# Reading a nanobody interface on a DUF6922 protein, substitution by substitution

The target is a DUF6922 domain-containing protein from Bacillota, and the sequence here may be just one domain of it. Its site spans loops and helices, mixing hydrophobic side chains with many charged ones. The binder is a 125-residue nanobody.

Target: MKKTIPERFKIYFWDVNIDEIDLEKHKRFVIERILNYGDHQALFWLKENYDETMIKEAVKKSRNLTRKTARFWQAYFNLSEEEMRCFTKF

Starting nanobody: QVQLVESGGGVVQPGRSLRLSCAASGSDFILSEMGWYRQAPGKQRELVASINSGNGRTNYADSVKGRFTISRDNSKNTMYLQMNSLKPEDTAVYYCYALAYEDDDDYGAVLYEYWGQGTQVTVSS

Computed backbone of the complex, before any changes:
């Protein structure tokens, strides 16, 4: 059985049907949403489903993180701005 | 990738009804919105109706409110436009569109816009 997004986190996925999300196929979408909008309980859930390497890669490669989210995870993973696509233009 | 296939267009007399269908298929996408645009000869493409995948909210152009109804069958990834009380002004090519998220290795999750090929609706006396 595939794991699904817990119903309590549905508010972070307001514009899609959460039953259509596949945690493996759509992992960047899930990670980015939780990093941008999730609370501590959502973040704990995220770390249970994706290892830190996978989350770090999303932080580095995403162009969709809010400024606040990007700065927080930059510090958490000790990343330079050059390593993060959110801080590089075009 | 999402492919959209429209059906249900045709020629009808004023006051009659048509039902358009749009089926979405493909792999590795999450639908966010589906809807219909139309384009009459010599005019710009205009939004007719849309439906949100998350909460089912609908939006309609003023010119079709009360006459057209958009709906979606989630089990079939198929959207419908029920067009009642058709007028000659409704004559146009109707295009299904969808907004869908796909993971991109270089950009993360990206919201892409997809279009069908169009189906002709002609309302003529």
């Amino acid at each position: 059985m595939k794991k699904t997004i817990p119903e309590r986190f549905k508010i972070y996925f307001w514009d899609v049907n959460i039953d259509e999300i596949d945690l493996e196929k759509h992992k960047r979408f899930v990670i980015e949403r939780i990093l941008n909008y999730g609370d501590h309980q959502a973040l704990f859930w995220l770390k249970e489903n994706y290892d830190e390497t996978m989350i770090k890669e999303a932080v580095k490669k995403s162009r969709n993180l809010t400024r606040k989210t990007a700065r927080f995870w930059q510090a958490y993973f000790n990343l330079s701005e050059e390593e993060m696509r959110c801080f590089t233009k075009f | 990738q999402v492919q959209l296939v429209e059906s249900g267009g045709g020629v009808v007399q004023p006051g009659r009804s048509l039902r358009l269908s749009c089926a979405a298929s493909g792999s590795d996408f999450i639908l966010s919105e589906m809807g219909w645009y139309r384009q009459a000869p010599g005019k710009q493409r205009e939004l007719v109706a849309s439906i949100n995948s998350g909460n089912g909210r609908t939006n309609y152009a003023d010119s079709v409110k009360g006459r057209f109804t958009i709906s979606r069958d989630n089990s079939k990834n198929t959207m419908y436009l029920q067009m009642n009380s058709l007028k000659p002004e409704d004559t146009a090519v109707y295009y299904c569109y969808a907004l869908a998220y796909e993971d991109d290795d270089d950009y993360g999750a990206v919201l892409y816009e997809y279009w069908g090929q169009g189906t002709q609706v002609t309302v003529s006396s």

Numbering runs sequentially along each chain, not by an antibody scheme. All structures and effects described here come from computer prediction, not measurement.

At the start, the nanobody's CDR1 and CDR3 loops make most of the contacts, while framework residue R72 forms a salt bridge with target E20. Each candidate carries substitutions in the nanobody and is compared with the incumbent, the best design so far.

## 1. What do I30L, L31A, D105E and A109E do together?

Computed binding goes down sharply, and the model cannot place the nanobody reliably. In the incumbent, I30 of CDR1 rests against target V16, I21, H26 and F29, and A109 of CDR3 against target F29. The other two positions make only glancing contact. Reshaping I30 or bringing charge near that phenylalanine could hurt, but the four effects cannot be separated.

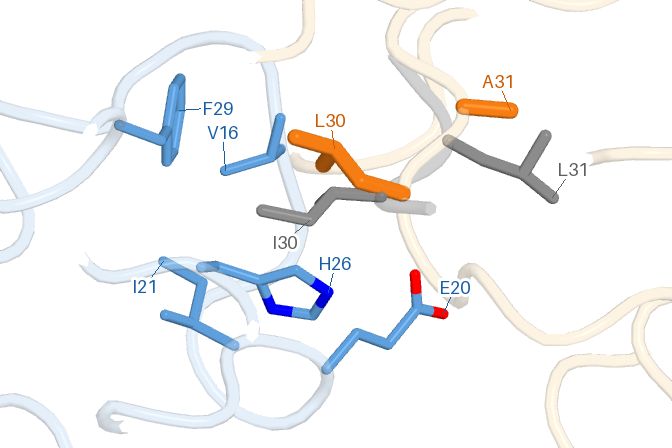
I30L and L31A overlaid on the earlier pose near target V16, E20, I21, H26 and F29, with old side chains gray, new ones orange and target residues blue. In every panel, a dashed line is a polar contact in that particular model; the text counts only contacts that most of the models share.

## 2. How does the set I30K, G54N, Y101L and D105W fare?

Computed binding falls steeply, with no trustworthy pose. Lysine brings a charge to the largely hydrophobic contact at binder position 30, and leucine cannot make the hydrogen bonds from CDR3's Y101 to target D15 and R33. Either is a plausible cause, though the two peripheral substitutions may contribute.

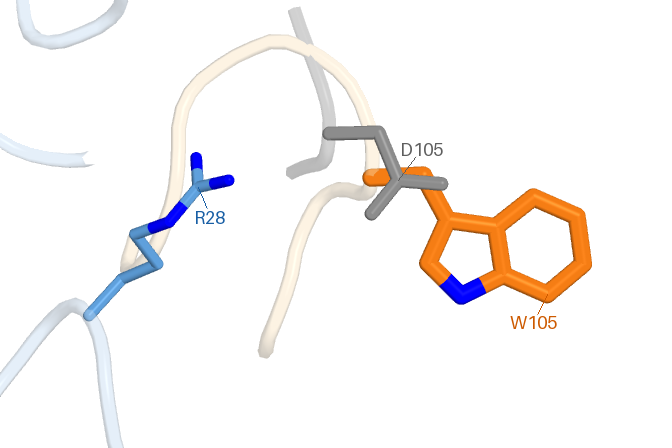
D105W near target R28, overlaid on the earlier pose.

## 3. What happens with I30D, S32D, S53K and G54F?

Computed binding again goes far down, and the placement is uncertain. Binder S32 normally hydrogen bonds to the backbone of target D15, so the aspartates put negative charge beside an acid and against a hydrophobic patch. CDR2 also gains bulk beside the target's W14–N17 loop. No single culprit can be named.

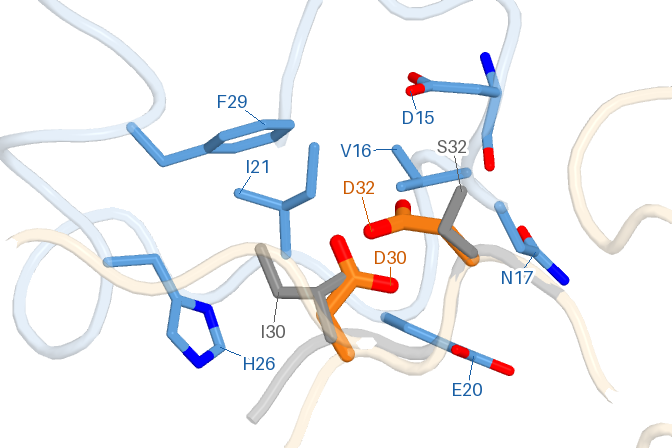
I30D and S32D overlaid on the earlier pose, with target D15, V16, N17, E20, I21, H26 and F29.

## 4. What does Y101L do alone?

Computed binding drops sharply, leaving no dependable pose. The binder's tyrosine lies against target D15, V16 and F29 while hydrogen bonding to D15 and R33. Leucine keeps the hydrophobic character but has neither ring nor hydroxyl, which suggests this spot needs a flat surface with a polar tip.

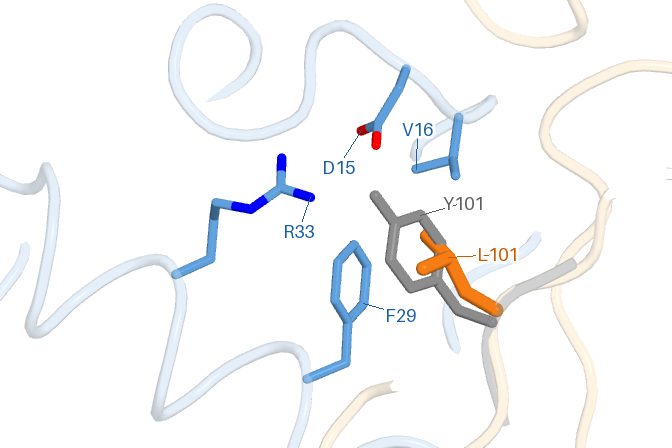
Y101L with target D15, V16, F29 and R33.

## 5. What comes of D104M?

Computed binding holds about level, and the incumbent stays. Either side chain at this CDR3 position only grazes target R28. Nearby, binder Y107 gains contact with target R28, A58 and K61, while binder D103 loses contacts with target R28 and F29. These shifts may offset each other.

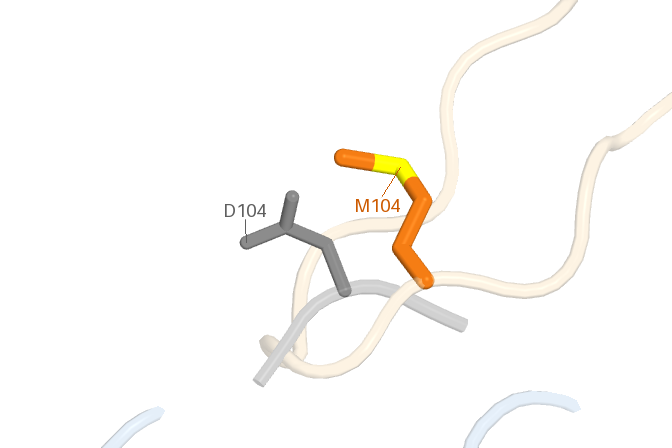
D104M, with no target residue close enough to draw.

## 6. How do D28S, S53I, L99D and L111D combine?

Computed binding goes down heavily, and no convincing pose emerges. The old contacts do not explain this: binder D28 and S53 only skim the target, and L99 and L111 have no consistent contact with it. The two new aspartates might disturb the shape of CDR3, but that is conjecture.

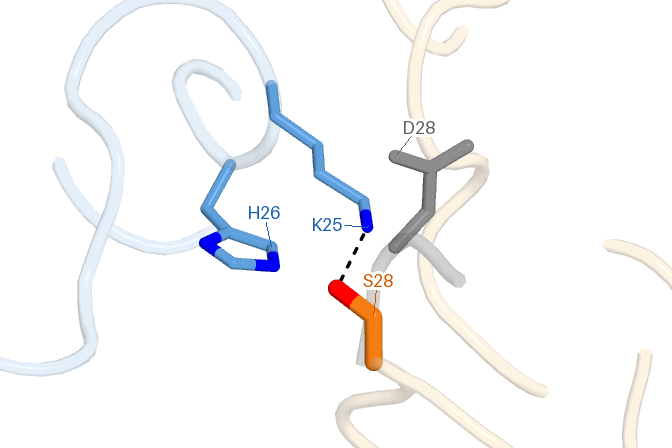
D28S with target K25 and H26.

## 7. What does I30N do alone?

Computed binding plunges, and the model finds no reliable placement. Asparagine is close to isoleucine in size, but it offers a polar amide to the patch formed by target V16, I21, H26 and F29. With nothing else changed, lost hydrophobic packing is the likely reason.

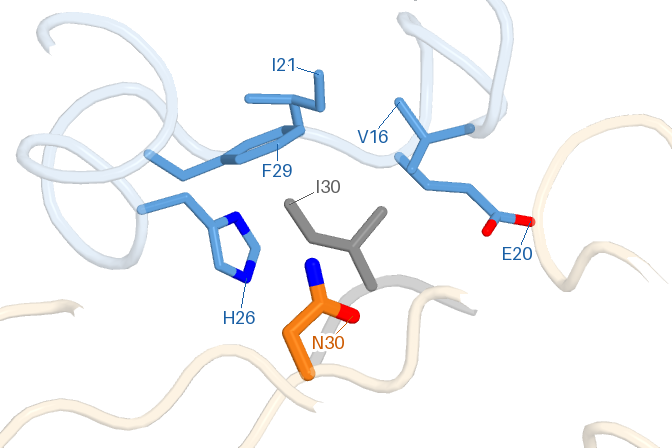
I30N with target V16, E20, I21, H26 and F29.

## 8. Where do S32D, S53D, D105L and Y107H lead?

Computed binding goes down by a wide margin, with the pose unresolved. Two new acids face the loop carrying target D15, where repulsion is possible. Histidine also shrinks the ring at binder Y107, which leans on target R63 and shares a backbone hydrogen bond with it. The blame cannot be divided.

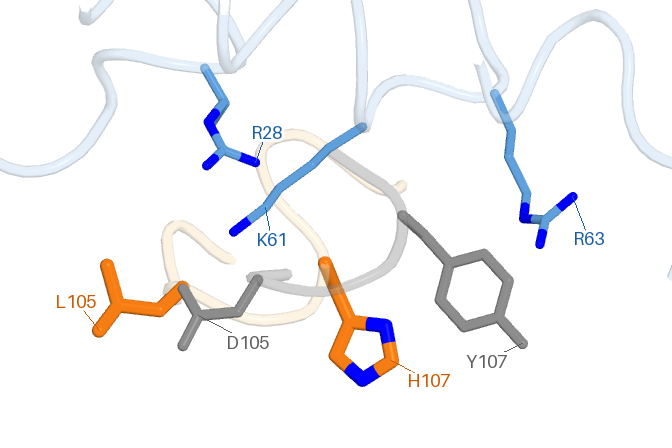
Y107H and D105L overlaid on the earlier pose, with target R28, K61 and R63.

## 9. What is the effect of L31F, S53W, G54H and A109L?

Computed binding goes down, so the incumbent stands. CDR2 does gain contacts: W53 hydrogen bonds to target E20, and H54 touches target K10 and W14–V16 and bonds to the backbone there. But binder R72 loses its salt bridge to target E20, and L109 lacks the alanine's backbone bond to target E32. The larger side chains may win their contacts at the expense of existing ones.

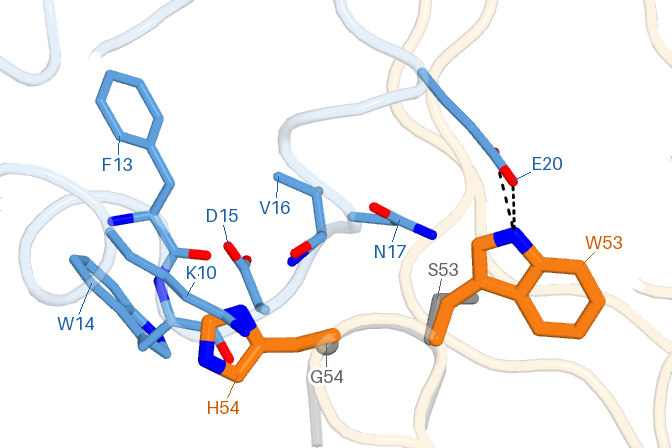
G54H and S53W with target K10, F13, W14, D15, V16, N17 and E20.

## 10. What does G54S do alone?

Computed binding goes up, and this candidate becomes the incumbent. Where CDR2's glycine hardly reached the target, serine hydrogen bonds to the backbone of target W14 and nestles against D15 and V16. A small polar group seems to fill the space without crowding it. In CDR3, D106 gains a backbone bond to target R63, while D103 loses contacts with target H26, K27 and R28.

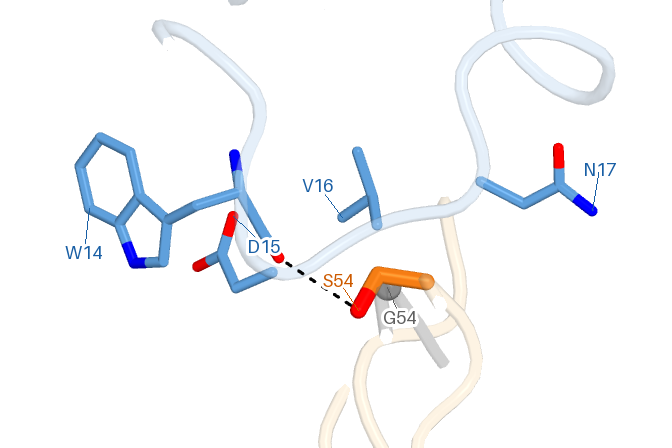
G54S with target W14, D15, V16 and N17.

## 11. What follows from S53L, S54T, D106G and Y107R?

Computed binding goes down steeply, and no credible pose remains. In the incumbent, binder D106 and Y107 both bond through their backbones to target R63 and touch target F90. Glycine may loosen this stretch, arginine brings like charge toward R63, and threonine adds a branch at binder position 54. None is tested separately.

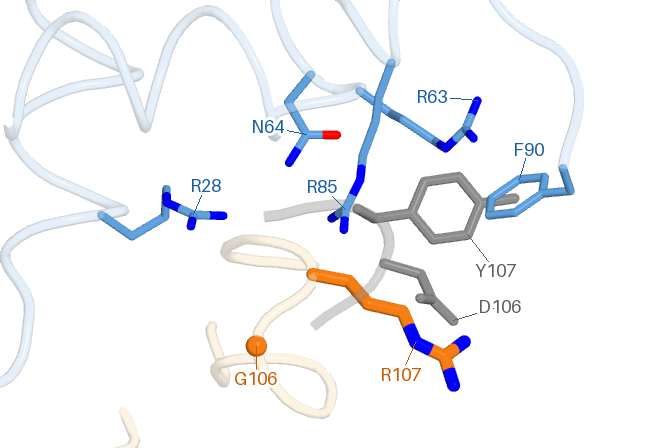
Y107R and D106G overlaid on the earlier pose, with target R28, R63, N64, R85 and F90.

## 12. What do L99K, A100G, A109S and V110T do together?

Computed binding rises, and all four CDR3 substitutions pass into the new incumbent. The contacts say little about why. Like alanine, S109 touches target F29 and bonds through its backbone to target E32 and N64. T110 still only brushes target N64, and positions 99 and 100 remain without consistent contact. Binder I30 does regain contact with target I21, so the loops may settle better, but no one substitution earns the credit.

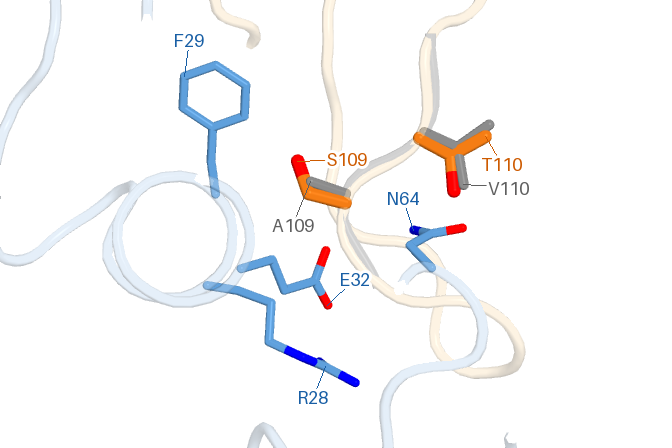
A109S and V110T with target R28, F29, E32 and N64.

## 13. What comes of R57S?

Computed binding is essentially unchanged, and the substitution is not kept. Neither residue at this CDR2 position holds a contact with the target, so the charge here appears to matter little.

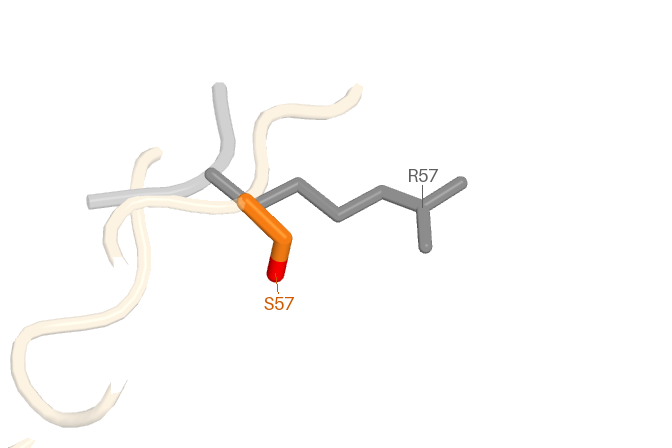
R57S, with no target residue close enough to draw.

## 14. How does the set I30V, S32K, D103Y and S109E fare?

Computed binding goes down, leaving the incumbent in place. Salt bridges appear from binder K32 to target D15 and from binder E109 to target R33. However, E109 also sits near the like charge of target E32, and binder Y101 loses its bond to R33, perhaps through competition. The shorter V30 misses target I21, and binder Y107 loses its backbone pairing with target R63. Together, these costs seem to outweigh the new charge pairs.

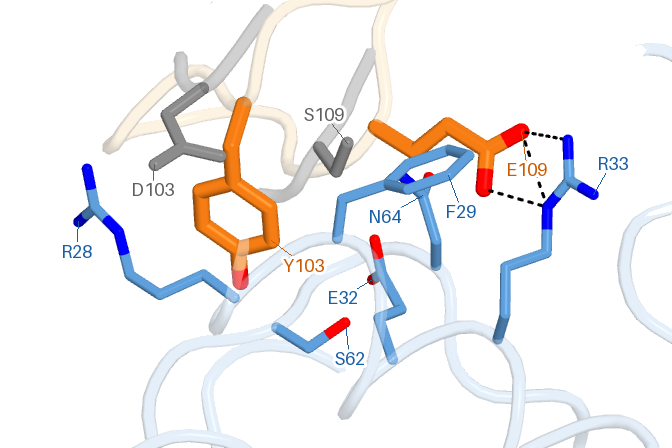
S109E and D103Y with target R28, F29, E32, R33, S62 and N64.

## 15. Where do D28T, L31S, D103L and D106N lead?

Computed binding declines, and the incumbent remains. Threonine gives up the salt bridge that binder D28 now makes with target K25, while L103 keeps the contact with target R28. Binder N106 and Y107 both lose their backbone bonds to target R63, and Y107 shifts toward target R28, A58 and K61. That loosened grip on R63 is one plausible cause.

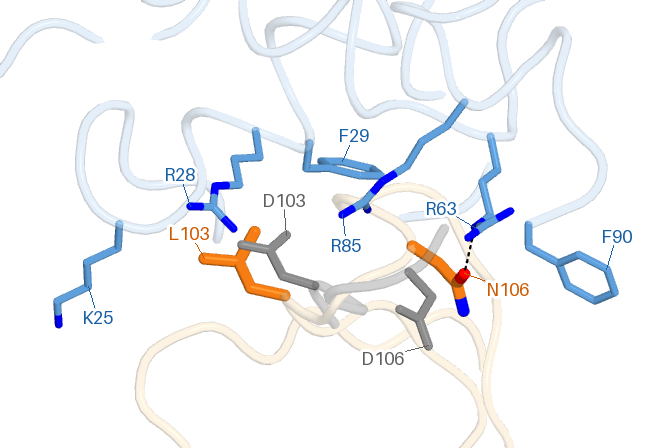
D106N and D103L with target K25, R28, F29, R63, R85 and F90.

## 16. What happens with D28N, I30M, S32L and D106N?

Computed binding goes down sharply. M30 still covers its patch and also reaches target E20, but L32 trades serine's hydrogen bond for plain contact with target D15 and V16. Binder Y101 loses its hold on target V16 and R33, possibly crowded by the larger CDR1 residues. The salt bridge to target K25 also goes, and N106 bonds to target R85 instead of R63, so several losses may add up.

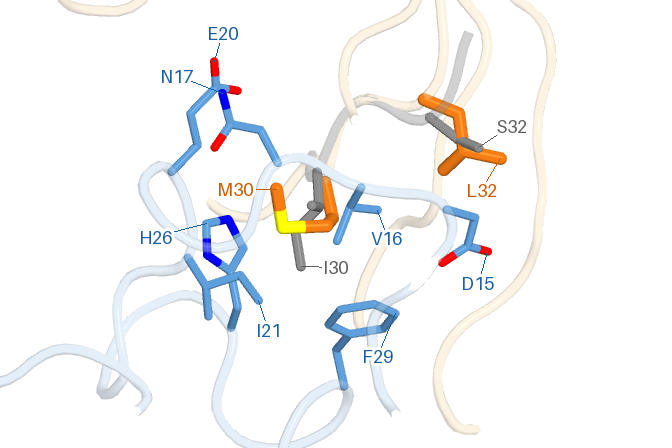
I30M and S32L with target D15, V16, N17, E20, I21, H26 and F29.

## 17. What does N55D do alone?

Computed binding stays about where it is, as does the incumbent. Although it neighbors S54 in CDR2, position 55 makes no lasting target contact in either form, which probably explains why the added charge has so little effect.

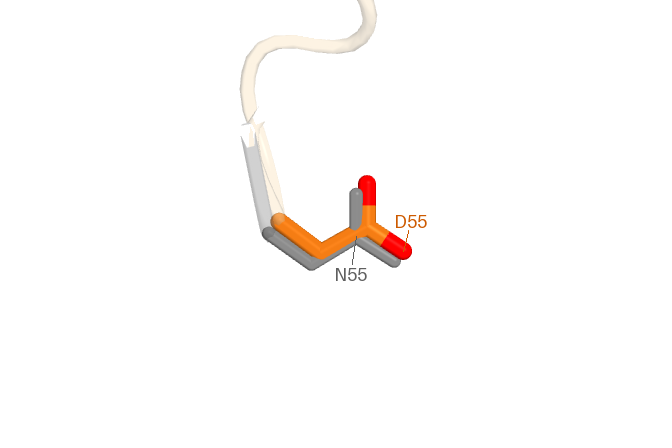
N55D, with no target residue close enough to draw.

## 18. What does I30F do alone?

Computed binding goes down, and isoleucine stays. Phenylalanine touches the same target residues, V16, I21, H26 and F29, so the contacts alone do not explain the drop. The patch may suit a compact, branched side chain better than a broad ring.

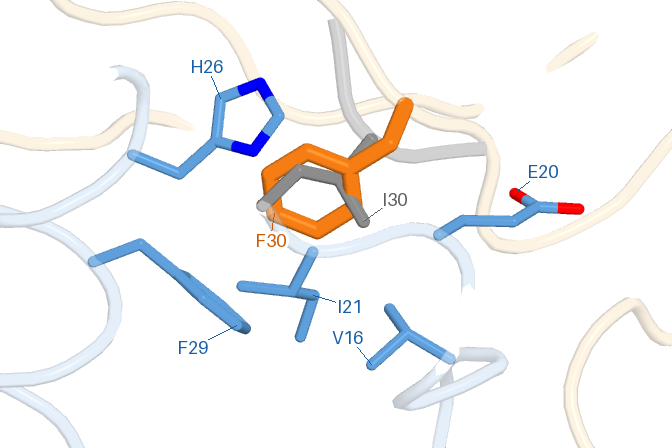
I30F with target V16, E20, I21, H26 and F29.

## 19. What comes of D28K?

Computed binding hardly moves, and the incumbent is retained. Reversing the charge at this CDR1 position removes the salt bridge to target K25, though the new lysine still lies against it. The bridge apparently contributes little, perhaps because water competes for both charges.

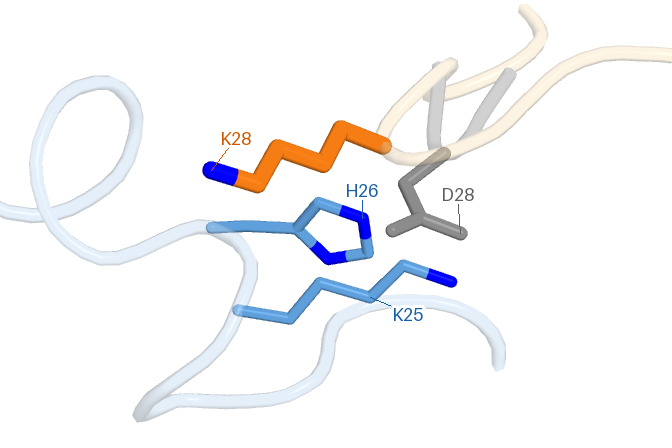
D28K with target K25 and H26.

## What the predictions favor against this target

The best design overall is candidate 12, which carries G54S, L99K, A100G, A109S and V110T. Its modelled interface is confident, and its computed binding is far above that of the start.

Final nanobody: QVQLVESGGGVVQPGRSLRLSCAASGSDFILSEMGWYRQAPGKQRELVASINSSNGRTNYADSVKGRFTISRDNSKNTMYLQMNSLKPEDTAVYYCYAKGYEDDDDYGSTLYEYWGQGTQVTVSS

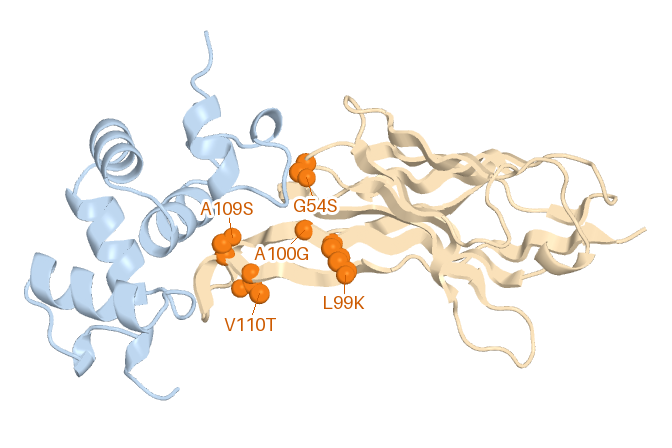
The final complex, with the target pale blue, the binder pale orange and side chains that differ from the start as orange spheres.

The clearest predicted needs are at binder positions 30, 54 and 101. Position 30 favors isoleucine against target V16, I21, H26 and F29, over both a polar amide and an aromatic ring. Position 101 favors tyrosine, which combines packing with hydrogen bonds to target D15 and R33. Position 54 favors a small serine that reaches the backbone of target W14.

Other preferences are less certain because they rest on grouped substitutions. The predictions favor keeping binder S32 beside target D15, binder D106 and Y107 along target R63 and F90, and a small residue at binder position 109, next to target F29, E32 and N64. Binder R72's salt bridge to target E20 persists but is never tested directly. Binder positions 28, 55, 57 and 104 each tolerate the single substitution tried.

The predictions argue against polar side chains at binder position 30 and against losing Y101. More tentatively, they disfavor acids facing target D15 or E32, bulky residues at binder positions 53 and 54, and new salt bridges that come at the cost of existing hydrogen bonds.